The target was a WxL domain-containing protein from Cyanophyceae.

Target sequence: MKLHLAFVSALVLGATAAFTPAAFAGTTATVPISGTVASTLNISATATAGASTLNLTSGEKIVKVADLAIDTNNSTGYTLTVSSGNLANPDSATPISYQVKVVDGTATAPASGDFTVASGTDLTDGTSVANGAGTNGKSLYIKYTPAALQDPGNYTGTINLSVADNS

Starting minibinder sequence: SEEKEEVKKEMREAMEEFEEEMQEVQEEAQSGEGSSKENARKMRKVNKRRNERLDEYFKRLKALQ

Here is the predicted structure of the unmutated complex.
């Protein structure tokens, strides 16, 4: 009778030599089945018209700068990170700082007091997707307060967005 | 001043290099290379270095006023 090892077993200890590294089914059998679902995770950002036409007159402004769409097939959701920096004018030693906030795409604009994360500091928005699959709409806002006296010139900045699976 | 213009030029070149580096991170993420967590860490790291370089630039401009 040919001996076939159906699968590789753990090591057999010498004091328990009655144990074998191979298992051999008598009146029962198993059929392993398997498949793979590839991970999907995507973000897109659509800048608003306001993002490129920021009002830099003095006084506080709260502006939506992007609509975000995040797609995932993970039931545990994702973490969105917003990495930003001040609005820079190469002809001024004084940049314009701002604060960042992400809200649900159906939510109303944040109030002034809702902003807690300044430009240059990462905002990590740990967002859980209750159903795991589908598109999550978010809105990205900034709050900034240009001074009464601002150096003339162009003030520009970049907001970088990344998503990572929660695990 | 000549010194001020040289500092501005150095900053423009540095910002161009950071833009290229960020583009490489984005292309790597788009190709599916690395985990999503690794790609996010790379992006945060590039952004942090860019902000630090800008802070250095503003300090130099202030010193030249």
């Amino acid at each position: 009778m040919k001996l076939h090892l159906a699968f590789v077993s753990a090591l057999v200890l010498g004091a328990t030599a009655a144990f074998t590294p191979a298992a051999f089914a008598g009146t029962t059998a198993t059929v392993p089945i398997s498949g793979t679902v590839a991970s999907t995770l995507n973000i897109s950002a659509t800048a608003t018209a306001g993002a490129s036409t920021l009002n830099l007159t003095s006084g506080e402004k709260i502006v939506k700068v992007a609509d975000l769409a995040i797609d995932t097939n993970n039931s545990t959701g994702y973490t969105l990170t917003v990495s930003s920096g001040n609005l820079a004018n190469p002809d001024s030693a004084t940049p314009i700082s701002y604060q960042v906030k992400v809200v649900d795409g159906t939510a109303t604009a944040p109030a002034s007091g809702d902003f807690t994360v300044a430009s240059g500091t990462d905002l990590t928005d740990g967002t859980s997707v209750a159903n795991g699959a589908g598109t999550n709409g978010k809105s990205l806002y900034i709050k900034y307060t240009p001074a009464a006296l601002q150096d003339p010139g162009n003030y520009t900045g970049t907001i970088n967005l990344s998503v990572a699976d929660n695990s | 001043s000549e010194e001020k213009e040289e500092v501005k030029k150095e900053m423009r070149e540095a910002m161009e290099e950071f833009e290229e580096e960020m583009q490489e991170v984005q292309e790597e993420a788009q190709s599916g290379e690395g985990s999503s967590k690794e790609n996010a860490r790379k992006m945060r790291k590039v952004n942090k270095r860019r902000n630090e370089r800008l802070d250095e630039y503003f300090k130099r401009l202030k010193a030249l006023q």

All structures and binding effects described here were predicted by computation, and none were measured.

Carrying Tyr57Leu, the binder formed a stronger predicted interaction with the target than the starting sequence did. In binder helix 2, Tyr57 had packed against target Pro90 and hydrogen-bonded to its backbone, whereas leucine made no lasting contact. Binder Met11 and Arg12 now met Pro90, suggesting that removing the ring let helix 1 settle against this loop. Binder Lys8 traded its salt bridge with target Asp91 for packing, and binder Arg44 lost its salt bridge with target Asp122. This mutant became the parent sequence.

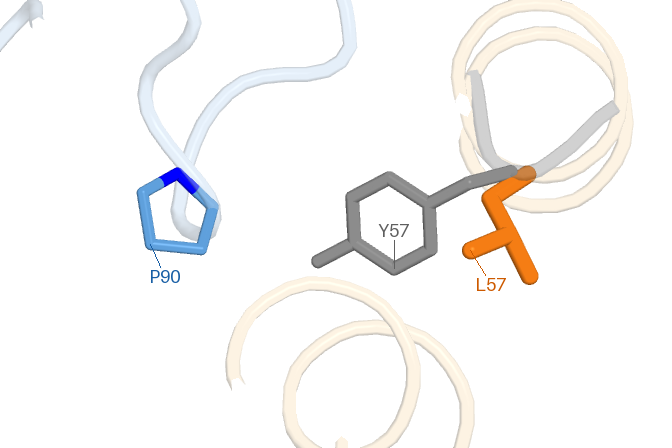
Tyr57Leu near target Pro90, with the old side chain gray, the new one orange and target residues blue. The close-ups each come from a single predicted structure, whose polar contacts are dashed; the text follows the consensus of the predictions, so the two can differ.

Met11Ile seemed to enhance predicted affinity and was carried forward. Both side chains packed against target Pro90, but the stiffer, branched isoleucine may have fitted the ring better. Binder Phe58 and Gln65 gained contacts with target Asn89 and Ala93, respectively, while binder Lys37 lost its hydrogen bond to target Ser167.

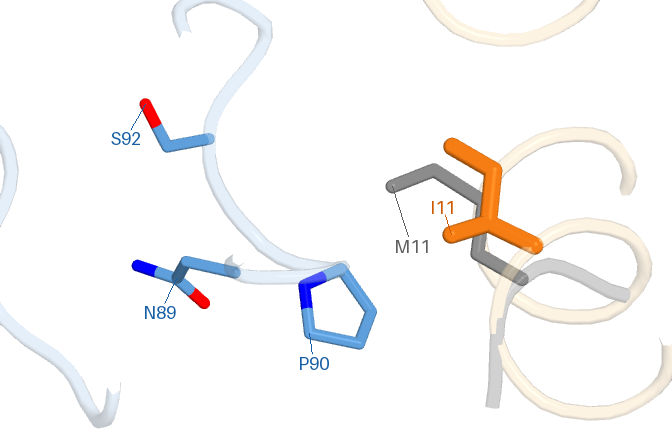
Met11Ile with target Asn89, Pro90 and Ser92.

Against the target, Lys8Glu made for a far worse binder in the prediction. Lys8 in helix 1 had rested against target Asp91, and the mutant could not be placed reliably. Setting one negative charge beside another probably caused repulsion.

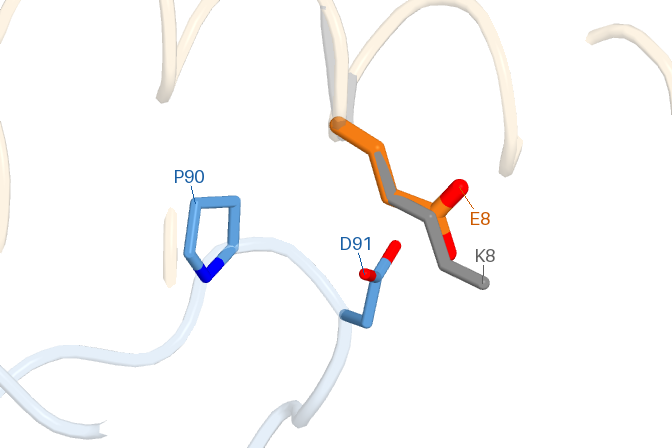
Lys8Glu superimposed on the parent pose, with target Pro90 and Asp91.

After Lys8Trp, the binder was expected to bind much more loosely. No dependable binding mode emerged. A bulky, neutral indole presumably could not replace a flexible, positive side chain beside target Asp91.

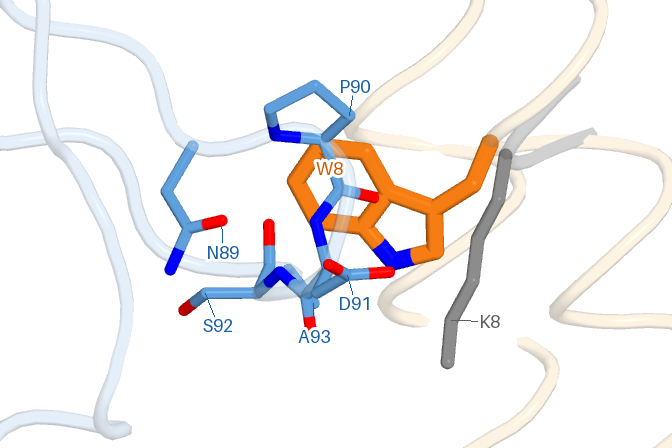
Lys8Trp superimposed on the parent pose, with target Asn89 through Ala93.

For Ser36Phe with Arg44Asn, predicted affinity showed a steep decline from the parent sequence. In helix 2, Ser36 had contacted target Ala164 and hydrogen-bonded to the Asp165 backbone; phenylalanine, lacking a hydroxyl, lay against target Leu41 instead. Position 44 exchanged packing on target Thr81 and Asp122 for a hydrogen bond to Ser83. Losing the backbone bond may have mattered, but the two mutations were not separated.

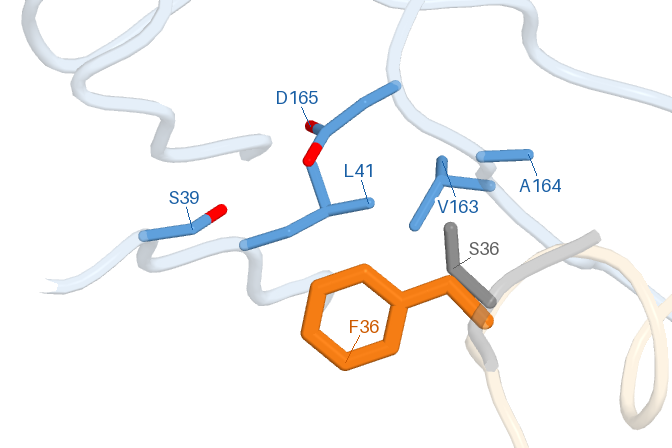
Ser36Phe with target Leu41, Val163, Ala164 and Asp165.

Carrying Lys8Tyr, the binder had a far weaker modelled interaction than the parent sequence. Where lysine had met target Asp91, tyrosine left the binding arrangement uncertain. Its hydroxyl apparently offered no substitute for a positive charge.

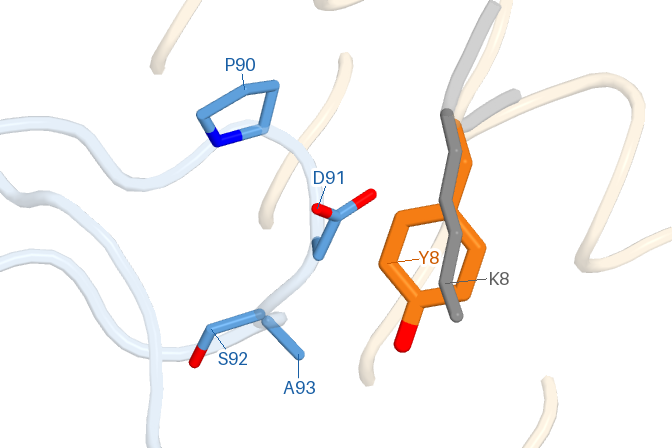
Lys8Tyr with target Pro90 through Ala93.

Asn47Lys seemed to diminish predicted affinity sharply. Asn47 in helix 2 had packed against target Ser83 and hydrogen-bonded to Asn160 and the Ser84 backbone. The mutant had no reliable pose, perhaps because the long, charged lysine could not reproduce the short amide's bonding geometry against these strands.

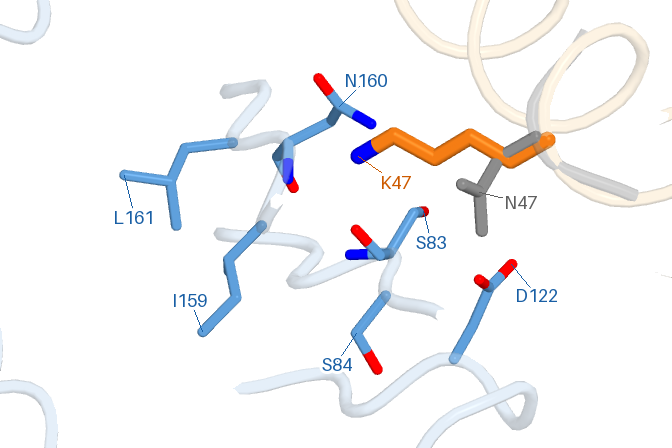
Asn47Lys superimposed on the parent pose, with target Ser83, Ser84 and Asn160.

Against the target, Lys4Met made for an essentially unchanged binder in the model. Neither residue at this helix 1 position engaged the target steadily, consistent with its charge mattering little. Binder Gln65 lost contact with target Ala93, and the mutation was not retained.

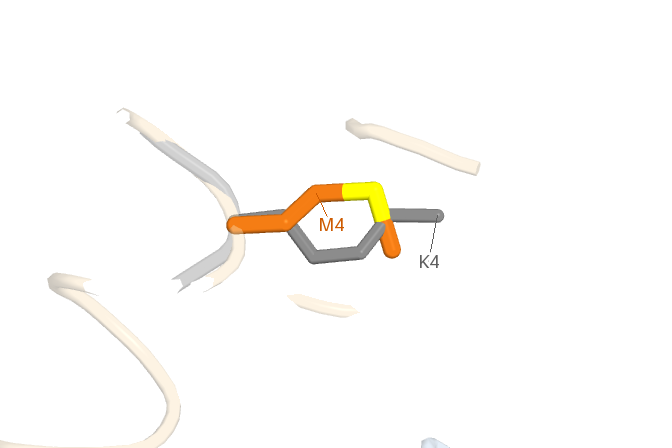
Lys4Met, with no target residue near enough to be drawn.

After Phe58Trp, the binder was predicted to bind about as before. Phe58 in helix 2 had lain against target Ala88, Asn89, Ala93 and Pro95; tryptophan reached Asn86 in place of Asn89 and kept the rest. This largely nonpolar loop surface appeared to accept either aromatic ring. Phenylalanine was kept.

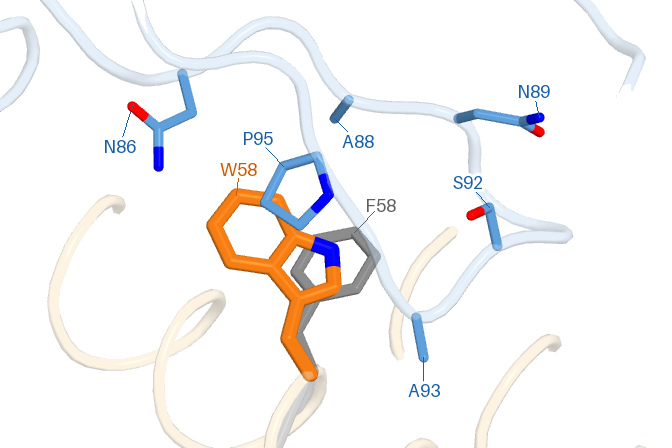
Phe58Trp with target Asn86, Ala88, Asn89, Ala93 and Pro95.

For Asn47Thr, computed affinity declined from that of the parent sequence. Threonine preserved the contact with target Ser83 and the hydrogen bond to Asn160, but only packed against Ser84. It may have been too short to bond to that backbone. Together with the lysine mutant, this suggested a need for asparagine's particular reach.

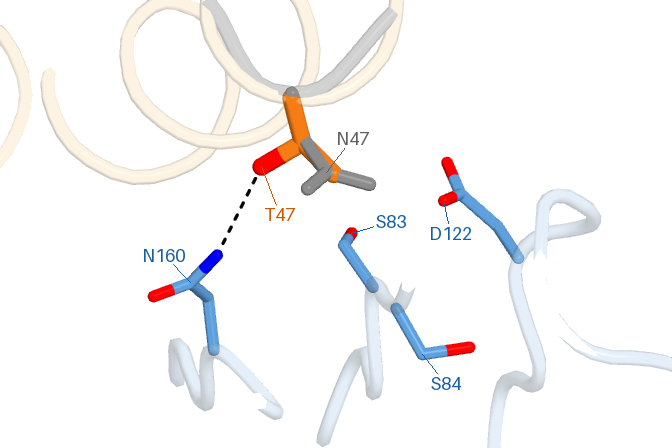
Asn47Thr with target Ser83, Ser84 and Asn160.

Carrying Ile11Met and Gln30Arg, the binder formed a weaker predicted interaction than the parent sequence. Methionine still touched target Pro90, and position 30 in helix 1 had no stable contact before or after. The contacts of binder Phe58 with target Asn89 and binder Gln65 with target Ala93, which had arrived with isoleucine, disappeared. This agreed with the earlier preference for Ile11, although Arg30 could have contributed.

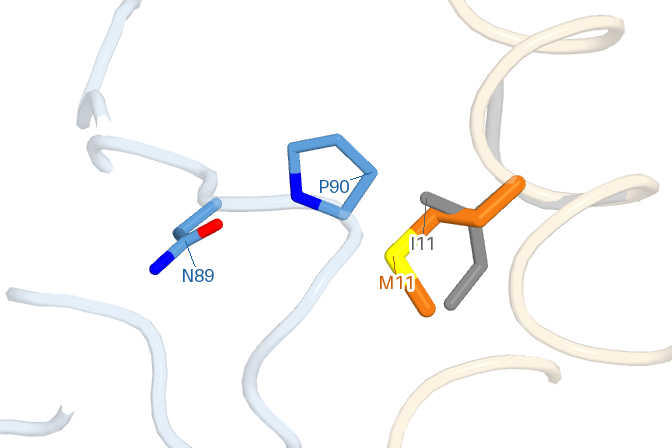
Ile11Met with target Asn89 and Pro90.

Lys8Asn seemed to diminish modelled affinity greatly. Without lysine beside target Asp91, the complex again could not be positioned with confidence. Acidic, aromatic and small polar replacements had all fared similarly, pointing to a need for lysine's charge, perhaps together with its long, flexible chain.

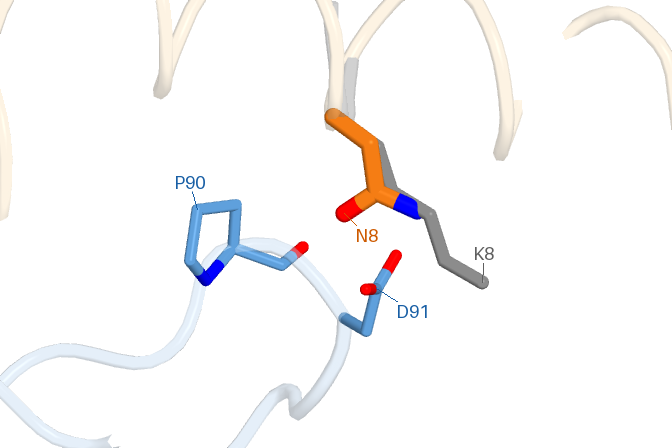
Lys8Asn superimposed on the parent pose, with target Pro90 and Asp91.

Against the target, Met43Val with Arg44Val made for a better predicted binder, which became the parent sequence. In helix 2, Met43 had spanned target Asn160, Leu161 and Ser162, whereas valine contacted only Ser162. Arg44 had packed against target Thr81 and Asp122, while Val44 merely grazed these and Ser83. Binder Ser36 also lost contact with target Ala164. The contacts did not explain the gain, though compact side chains may have sat more easily against the strands. Neither mutation could be credited alone.

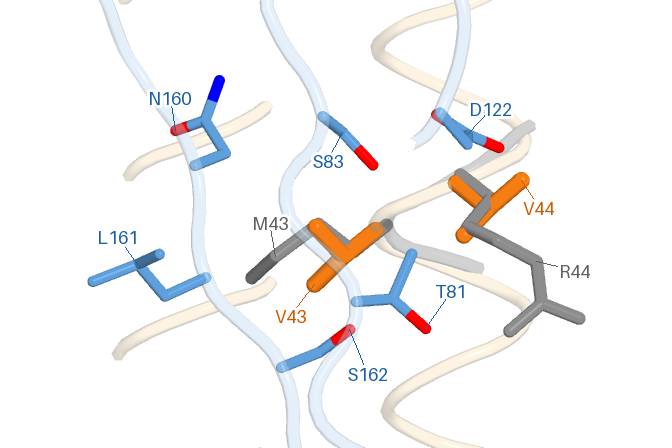
Met43Val and Arg44Val with target Thr81, Ser83, Asp122 and Asn160 through Ser162.

After Arg50Ile, the binder was expected to bind more loosely. Arg50 in helix 2 had only brushed target Gly85 and Asn86, and isoleucine made no persistent contact. New packing of binder Ser36 and Lys37 on target Ala164, and of binder Val44 on target Asp122, did not compensate. A long, charged side chain may have better suited this polar edge.

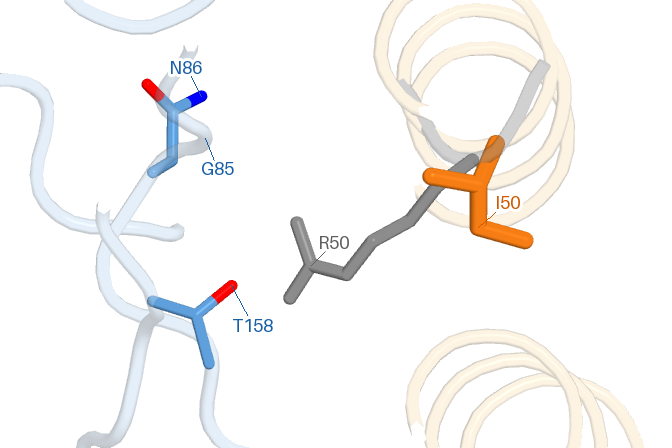
Arg50Ile with target Gly85, Asn86 and Thr158.

For Glu10Gln with Arg50Lys, predicted affinity showed no real departure from the parent sequence, which was kept. Position 10 in helix 1 had no steady target partner in either form. Lys50 lightly touched target Thr158 instead of Gly85 and Asn86, and may have stood in for arginine by preserving the charge.

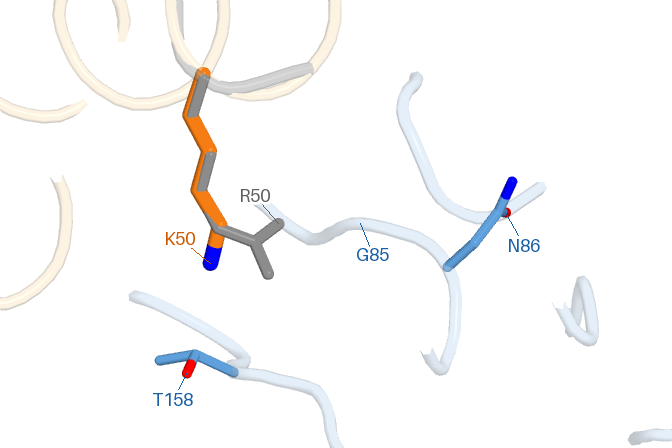
Arg50Lys with target Gly85, Asn86 and Thr158.

Carrying Arg50Val and Lys59Ala, the binder formed a much weaker computed interaction than the parent sequence. Valine lost the faint contacts with target Gly85 and Asn86, while neither residue at position 59 in helix 2 held a target contact. The direction matched Arg50Ile, but the contacts did not account for the size of the drop, and Lys59Ala may have added to it.

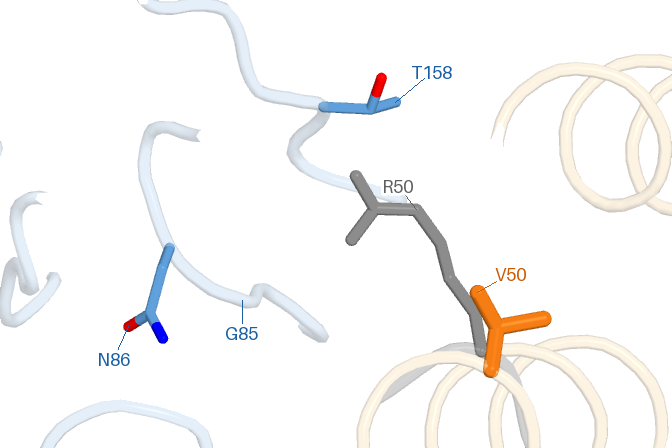
Arg50Val with target Gly85, Asn86 and Thr158.

The best design combined Met11Ile, Met43Val, Arg44Val and Tyr57Leu. It had a confidently modelled interface and was predicted to bind far better than the starting sequence.

Final sequence: SEEKEEVKKEIREAMEEFEEEMQEVQEEAQSGEGSSKENARKVVKVNKRRNERLDELFKRLKALQ

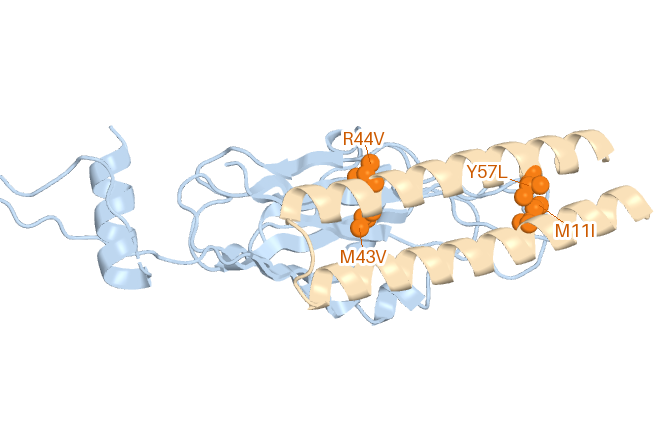
The final complex, with the target pale blue, the binder pale orange and side chains differing from the start as orange spheres.

At the target loop from Ala88 to Pro95, the predictions favored binder Lys8 beside Asp91, isoleucine over methionine at binder position 11 against Pro90, and an aromatic ring at 58 over Ala88, Ala93 and Pro95. Leucine was preferred to tyrosine at 57. In the final model, binder Arg12 formed a salt bridge with target Asp91, while binder Met15 and Leu61 added nonpolar packing on this loop.

Along the target strands, the predictions favored short polar side chains bonding to the backbone: binder Asn47 at Ser84, accompanied by binder Asn51, and probably binder Ser36 at Asp165. They also favored the valine pair at binder positions 43 and 44, and arginine or probably lysine at 50. The changes to avoid were acidic or neutral replacements of Lys8, lysine or threonine at 47, branched nonpolar residues at 50, and Phe36 combined with Asn44.